Scientist: The target is a DsbD N-terminal domain-containing protein from Gammaproteobacteria: MLRLSKFSILCILLTWNLASSAPELIAEFKGTGNQTTVEFSVTAPWILDWRINSDYNKMVSFDLDLVDGTTGVLQGNVLRAKALGNGVRMFTTSGKYRFRINASFIRWHLKVQELTNEEAELYKPRRPR

The starting design is a 63-residue minibinder: QQNFNFDFEFESLEAMIAYLEYLLAELRRVLDAGDGDDEDARDYENSLRARIAYVREQIAEAA

Computed backbone of the complex, before any changes:
Amino acid sequence: MLRLSKFSILCILLTWNLASSAPELIAEFKGTGNQTTVEFSVTAPWILDWRINSDYNKMVSFDLDLVDGTTGVLQGNVLRAKALGNGVRMFTTSGKYRFRINASFIRWHLKVQELTNEEAELYKPRRPR
Amino acid sequence: QQNFNFDFEFESLEAMIAYLEYLLAELRRVLDAGDGDDEDARDYENSLRARIAYVREQIAEAA
Repeated sequence: MLRLSKFSILCILLTWNLASSAPELIAEFKGTGNQTTVEFSVTAPWILDWRINSDYNKMVSFDLDLVDGTTGVLQGNVLRAKALGNGVRMFTTSGKYRFRINASFIRWHLKVQELTNEEAELYKPRRPR
Repeated sequence: QQNFNFDFEFESLEAMIAYLEYLLAELRRVLDAGDGDDEDARDYENSLRARIAYVREQIAEAA
């Protein structure tokens, strides 16, 4: 009596889980104060997965801008926060960029990830326009 | 307790569940690394737990 059902079931479950696994990591930055990151290149759709933490949960300030990687021209304000937290921002514009961080009493961590079109369809972005 | 800010809406309950599975896998990976004394690792764990709690609440509201 030959039984492969346990392995077959596991492979099926792993296949489902793999289809919903992590997006491709493009760049990762971390720091504790003001910084302009090095340039990174992305193809839309992509996300910023960000977190800010501190030993001081009330006197924190965090301002994050996306700027053109070559010229430094402001592309948009990504986040302005006065409290600890984390979040995800989706972007629909491909290009070469840098982040410009102004931070007070903040440990910050930024992850830049590219999404497949299938992944992006699961997480519909807010329509700013 | 940390705030979670999501700059997009989940398209469906299925999308919420898929995202939660991703977050639980990330939390498992962080815990298996066993770097509880590293400040960045602790920050990440705390952020994941807050995000998981938020997504579970969204799933419950959608059910």

How does it sit?

Colleague: Every structure and outcome here comes from computational prediction, with no laboratory measurement behind it. The binder's strand pairs backbone to backbone with target N86 and V88, and the following loop runs along target Y123 to R126. Its first helix touches target A22, P23 and L122, while the second faces a polar patch including target R51, N53 and R107.

Scientist: What does Q2→K do to the binder? Q2 hydrogen-bonds to target N53.

Colleague: Predicted affinity is essentially unchanged, so the starting design remains the incumbent, our best so far. K2 finds no lasting contact, suggesting that the hydrogen bond contributes little.

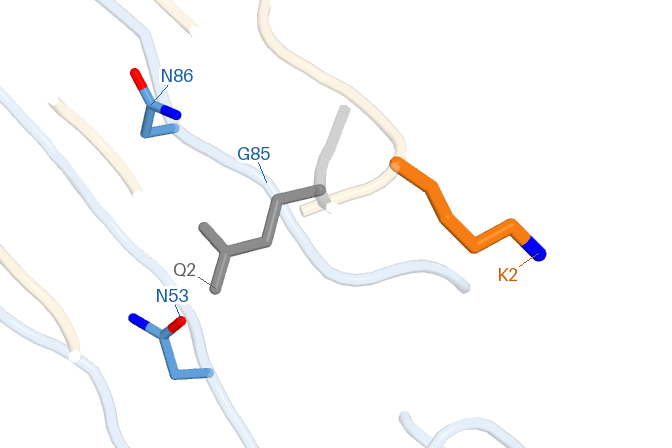
Q2→K near target N53, G85 and N86, with the old side chain gray, the new one orange and target residues blue. Here and below, any dashes link polar atoms that lie close in one sampled model; the text goes by what most predictions agree on, which may be fewer bonds.

Scientist: And Y44→E, where the second helix's tyrosine rests against target R51?

Colleague: That is a predicted gain, and becomes the incumbent. E44 still lies against target R51, and the binder's own R51 gains a hydrogen bond to the target G87 backbone. An acid probably suits these basic surroundings, although no salt bridge appears in this variant.

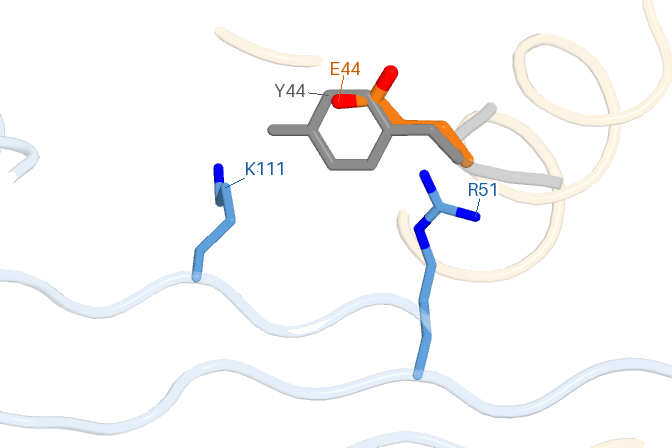
Y44→E beside target R51 and K111.

Scientist: What about D7→H, F8→Y and D32→A? D7 bonds to the backbone of target V88, M90 and R126 and salt-bridges target R89. F8 touches target V88 and Y123, while D32 has no persistent contact.

Colleague: The modelled interface deteriorates. The binder shifts, with H7 now pairing with target N86 and V88, Y8 contacting target N86 to V88, and A32 still uninvolved. Losing the salt bridge may let the strand slip, but the mutations can't be separated.

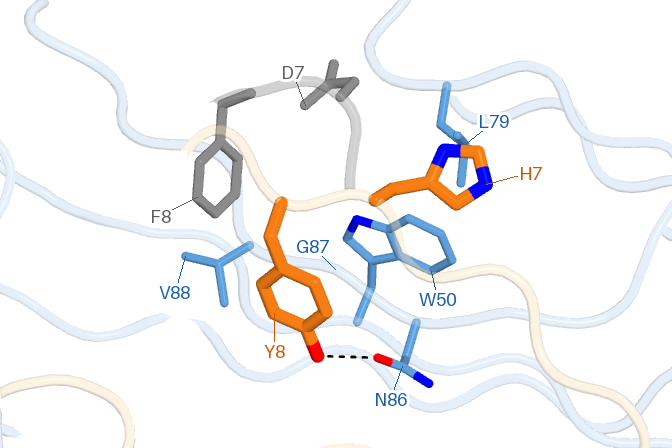
D7→H and F8→Y near target W50, N86 and V88, with the old binder laid onto the new pose.

Scientist: Suppose we combine Q2→K, E11→S and Y22→M. In the incumbent, Q2 hydrogen-bonds to target N53 and N86, E11 salt-bridges target K124, and Y22 touches target P23.

Colleague: Predicted affinity rises, and all three carry forward. S11 hydrogen-bonds to the target L122 backbone, M22 meets target A22, and K2 grazes target L84, though binder D40 loses its salt bridges. Since Q2→K was neutral alone, better seating of the loop or first helix seems the likelier explanation.

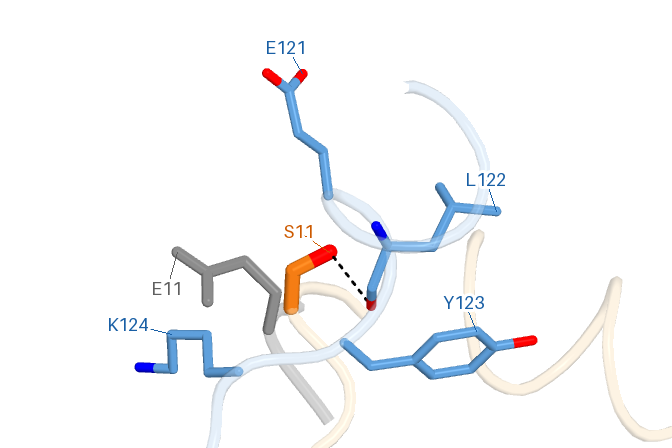
E11→S beside target E121 to K124.

Scientist: How do Y19→H and S47→N fare? Y19 brushes target V88 and Y123. S47 sits against target R51 and hydrogen-bonds to target N53.

Colleague: They bring a large predicted loss. N47 keeps both contacts and H19 still brushes target Y123, but the binder shifts and its strand pairing slips. Extra bulk at 47 or weaker packing around 19 could be responsible.

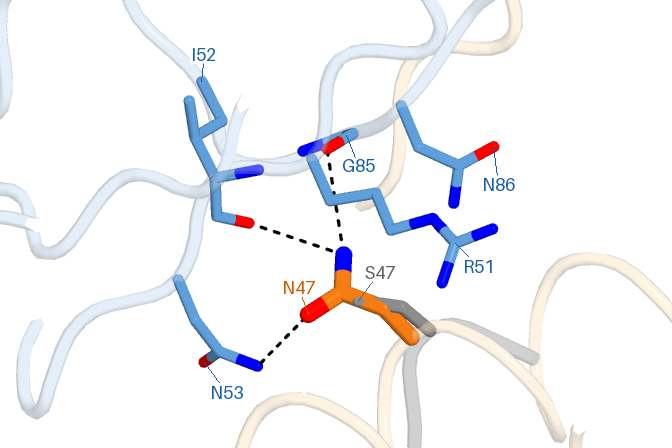
S47→N near target R51, N53 and N86.

Scientist: Take D7→F with F10→A. D7 holds target R89 and nearby backbone, and F10 leans on target Y123.

Colleague: The pair is predicted to destabilize the complex. F7 lies against target V88, R89, R126 and P128, A10 hardly reaches target K124, and binder N5 loses its strand pairing. Added nonpolar contact apparently fails to replace the salt bridge and the ring at 10.

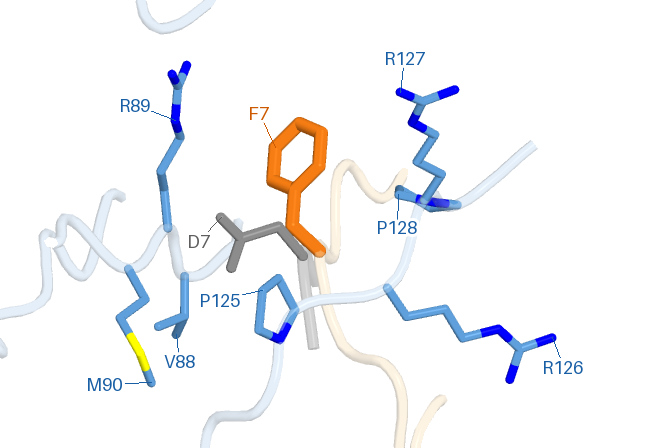
D7→F among target V88, R89, R126 and P128.

Scientist: What of Q1→F? That terminal glutamine only skims target L84.

Colleague: Predicted affinity falls. F1 settles against target L84 and G85, while binder S11 loses its packing against target L122. The local contacts don't explain the loss.

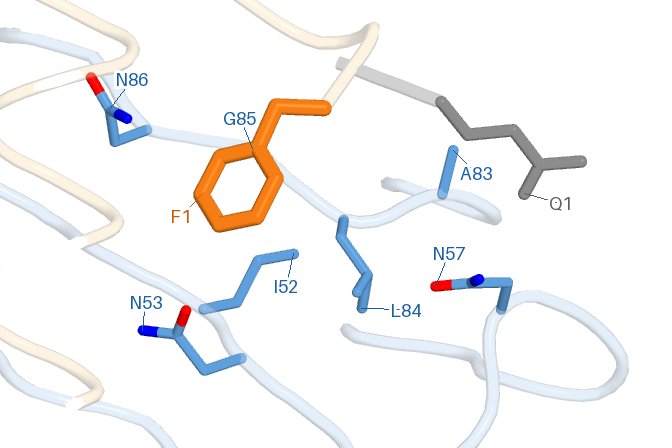
Q1→F near target A83, L84 and G85.

Scientist: Consider K2→F, S11→Y and E26→Q. K2 grazes target L84, S11 bonds to the target L122 backbone, and E26 salt-bridges target R51 and K111.

Colleague: Together they give a predicted loss. F2 touches target G85, Y11 moves to target E121 and K124, and Q26 scarcely meets target K111. Trading hydrogen bonds and charge pairs for surface packing probably costs more than it returns.

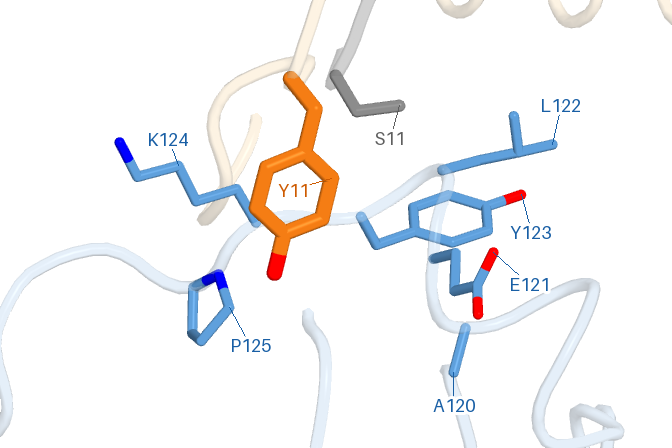
S11→Y near target E121, L122 and K124.

Scientist: And F6→N with R51→M? F6 touches target G87, and its backbone bonds to target R126. Binder R51, though close to target R51, salt-bridges target D49 and hydrogen-bonds to target N86 and G87.

Colleague: Predicted affinity decreases sharply, and no reliable binding arrangement emerges. Methionine cannot reproduce arginine's polar network, and asparagine lacks the ring's packing surface, so either could contribute.

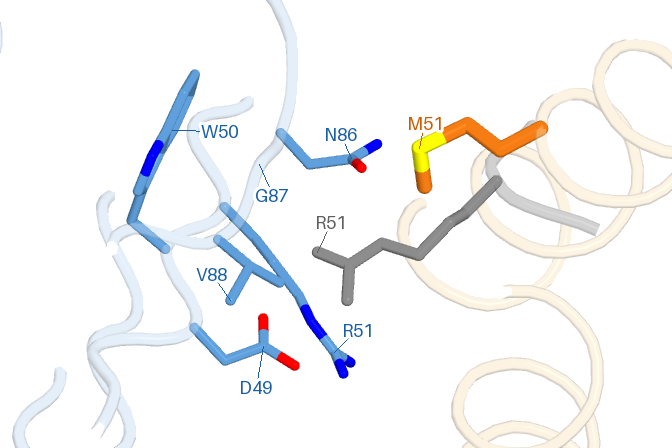
R51→M near target D49, N86 and G87, with the variant laid onto the earlier design's pose.

Scientist: What happens with N3→W, N5→M and R51→E? The asparagines pair with the backbone of target L84, N86 and V88, and N5 also touches target W50. Binder R51 holds target D49, N86 and G87.

Colleague: The predicted loss is large, with the binder's placement too uncertain to read contacts. Glutamate could be repelled by target D49, and larger side chains might disturb the strand.

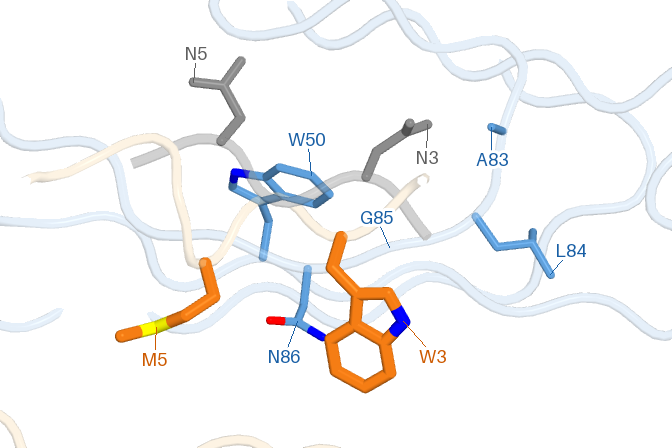
N3→W and N5→M near target W50, L84 and N86.

Scientist: How about F4→L, where the ring lies against target N86?

Colleague: Predicted affinity holds steady, and the incumbent stays. L4 makes the same contact, so an aromatic ring seems unnecessary here.

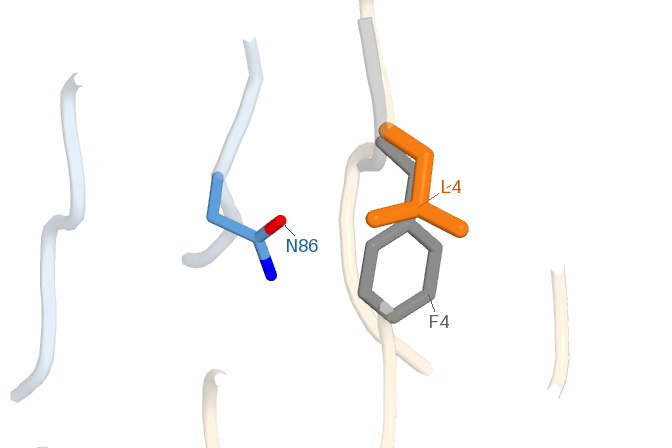
F4→L beside target N86.

Scientist: And K2→N plus S47→A? K2 skims target L84, while S47 contacts target R51 and hydrogen-bonds to target N53.

Colleague: The modelled interface deteriorates markedly. N2 is just as peripheral, and A47 still touches target R51 but cannot bond to target N53. Binder D7 and F8 also lose bonds to target R126. The missing hydroxyl is a plausible cause, though it isn't isolated.

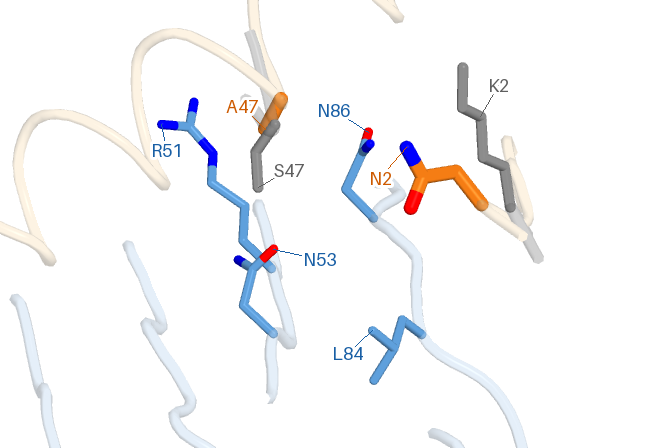
S47→A and K2→N near target R51, N53, L84 and N86.

Scientist: What does S47→V do alone, replacing that same serine beside target R51 and N53?

Colleague: Predicted affinity decreases. V47 nestles against target R51 and N86 without the hydrogen bond, and binder D7 loses contacts. Since the asparagine variant keeps that bond and also loses, the site may need both small size and polarity.

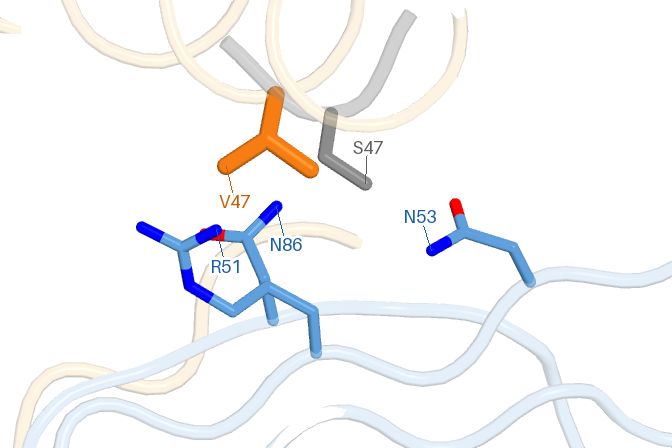
S47→V among target R51, N53 and N86.

Scientist: What about F8→W and D43→Q? F8 sits among target V88, M90 and Y123, with a backbone bond to target R126. D43 touches target N53 and salt-bridges target R107.

Colleague: They are predicted to destabilize the complex severely, leaving no dependable pose. Tryptophan may be too large for that space, and glutamine gives up the charge pair.

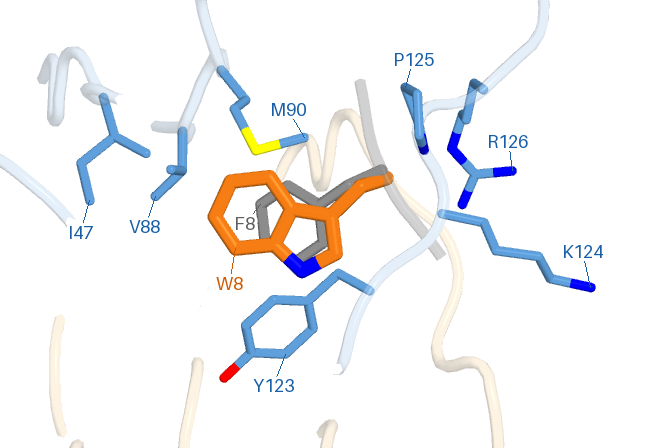
F8→W near target V88, M90 and Y123.

Scientist: And Q1→L, at the glutamine that brushes target L84?

Colleague: It produces a predicted loss. L1 makes the same faint contact, and binder D7 stops packing against target M90. The cause is unclear, but neither hydrophobic replacement at this terminus helps.

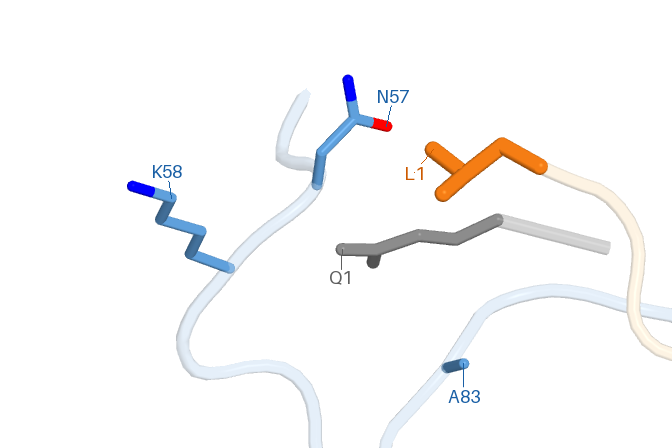
Q1→L near target N57, K58 and A83.

Scientist: Take E9→D and E39→Q. E9 pairs with the target K124 backbone and salt-bridges target R126. E39 salt-bridges target R107 but lies near target D55.

Colleague: The modelled interface improves, making this the incumbent. D9 keeps its salt bridge and now pairs with target L122. Q39 stays against target R107 without the salt bridge, and binder N46 gains a hydrogen bond to target N53. Binder F10 and S11 lose some contacts. Relieved repulsion from target D55 or a better fit of the shorter acid could explain the gain.

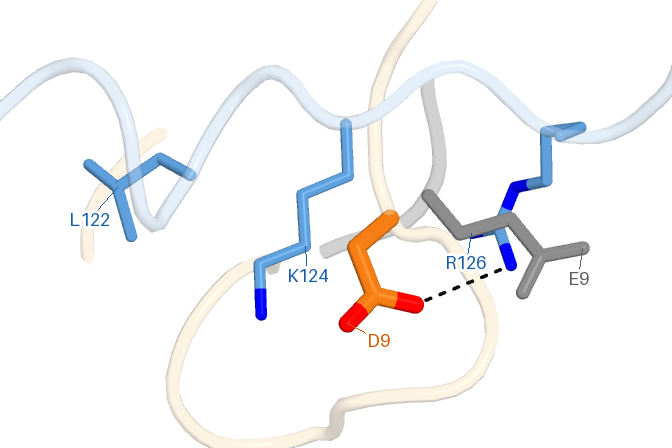
E9→D beside target L122, K124 and R126.

Scientist: How do F6→H and F8→Y compare? F6 rests on target G87 and V88. F8 touches target L122 and Y123, and its backbone bonds to target R126.

Colleague: Predicted affinity falls. H6 hydrogen-bonds to target R126, Y8 lies against target V88, M90 and Y123, and binder R51 loses its bond to target G87. These largely nonpolar sites may suit plain phenylalanine better than polar rings.

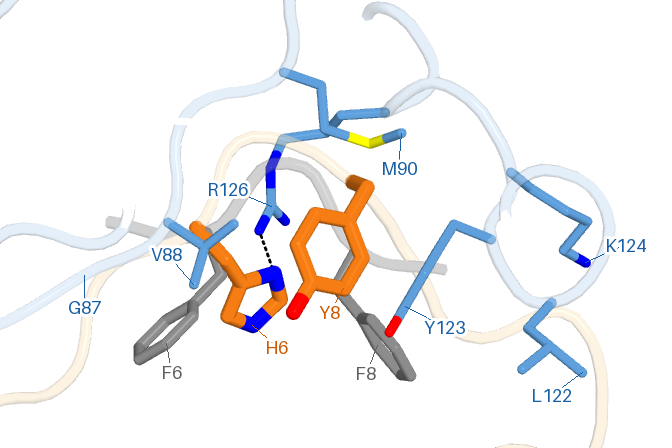
F8→Y and F6→H near target V88, M90, Y123 and R126.

Scientist: And D9→S with S47→N? D9 pairs with target L122 and salt-bridges target R126. S47 touches target R51 and bonds to target N53 and N86.

Colleague: That is a large predicted loss. S9 pairs with target K124 and has no salt bridge. N47 keeps target R51 and N53 but loses the bond to target N86, and binder N46 releases target N53. Lost charge and crowding could both contribute.

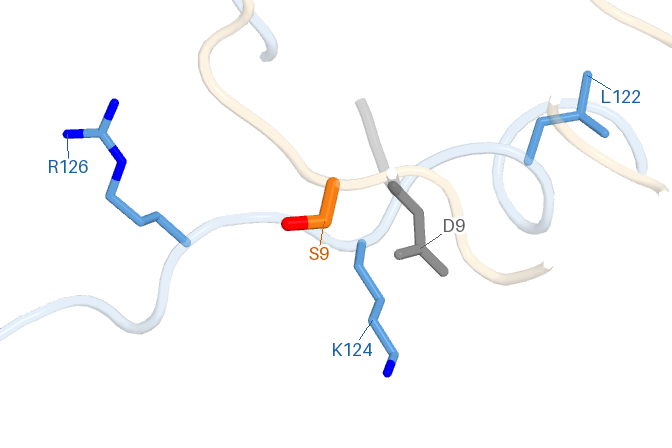
D9→S beside target L122, K124 and R126.

Scientist: Which design comes out best overall?

Colleague: The one carrying Q2→K, E9→D, E11→S, Y22→M, E39→Q and Y44→E, with a large predicted gain over the start and a confidently modelled interface: QKNFNFDFDFSSLEAMIAYLEMLLAELRRVLDAGDGDDQDARDEENSLRARIAYVREQIAEAA

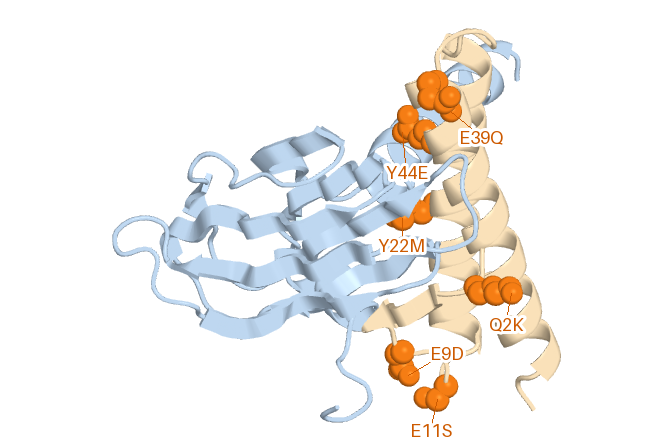
The final complex, with the target pale blue, the binder pale orange and side chains that differ from the start as orange spheres.

Scientist: So what does this target want from a binder?

Colleague: The predictions favor a binder strand, positions 3 to 7, paired along target L84 to V88, with phenylalanines at 6 and 8 against target V88 and Y123. They favor acids facing the target's basic residues: D7 with R89, D9 with R126, E26 with R51 and K111, D43 with R107, and E44 with R51. Near target D55, a neutral residue at binder position 39 appears acceptable. Binder S47 offers a small hydroxyl to target N53, and binder R51 links target D49, N86 and G87.

Binder positions 2 and 4 show some tolerance. The predictions argue against hydrophobic residues at position 1, replacing S47 or binder R51, larger or more polar rings at 8, and exchanging the acids at 7 and 9 for uncharged residues. The evidence is most direct for binder positions 1, 44 and 47, where single mutations change the outcome. The other preferences are inferred mainly from combined mutations.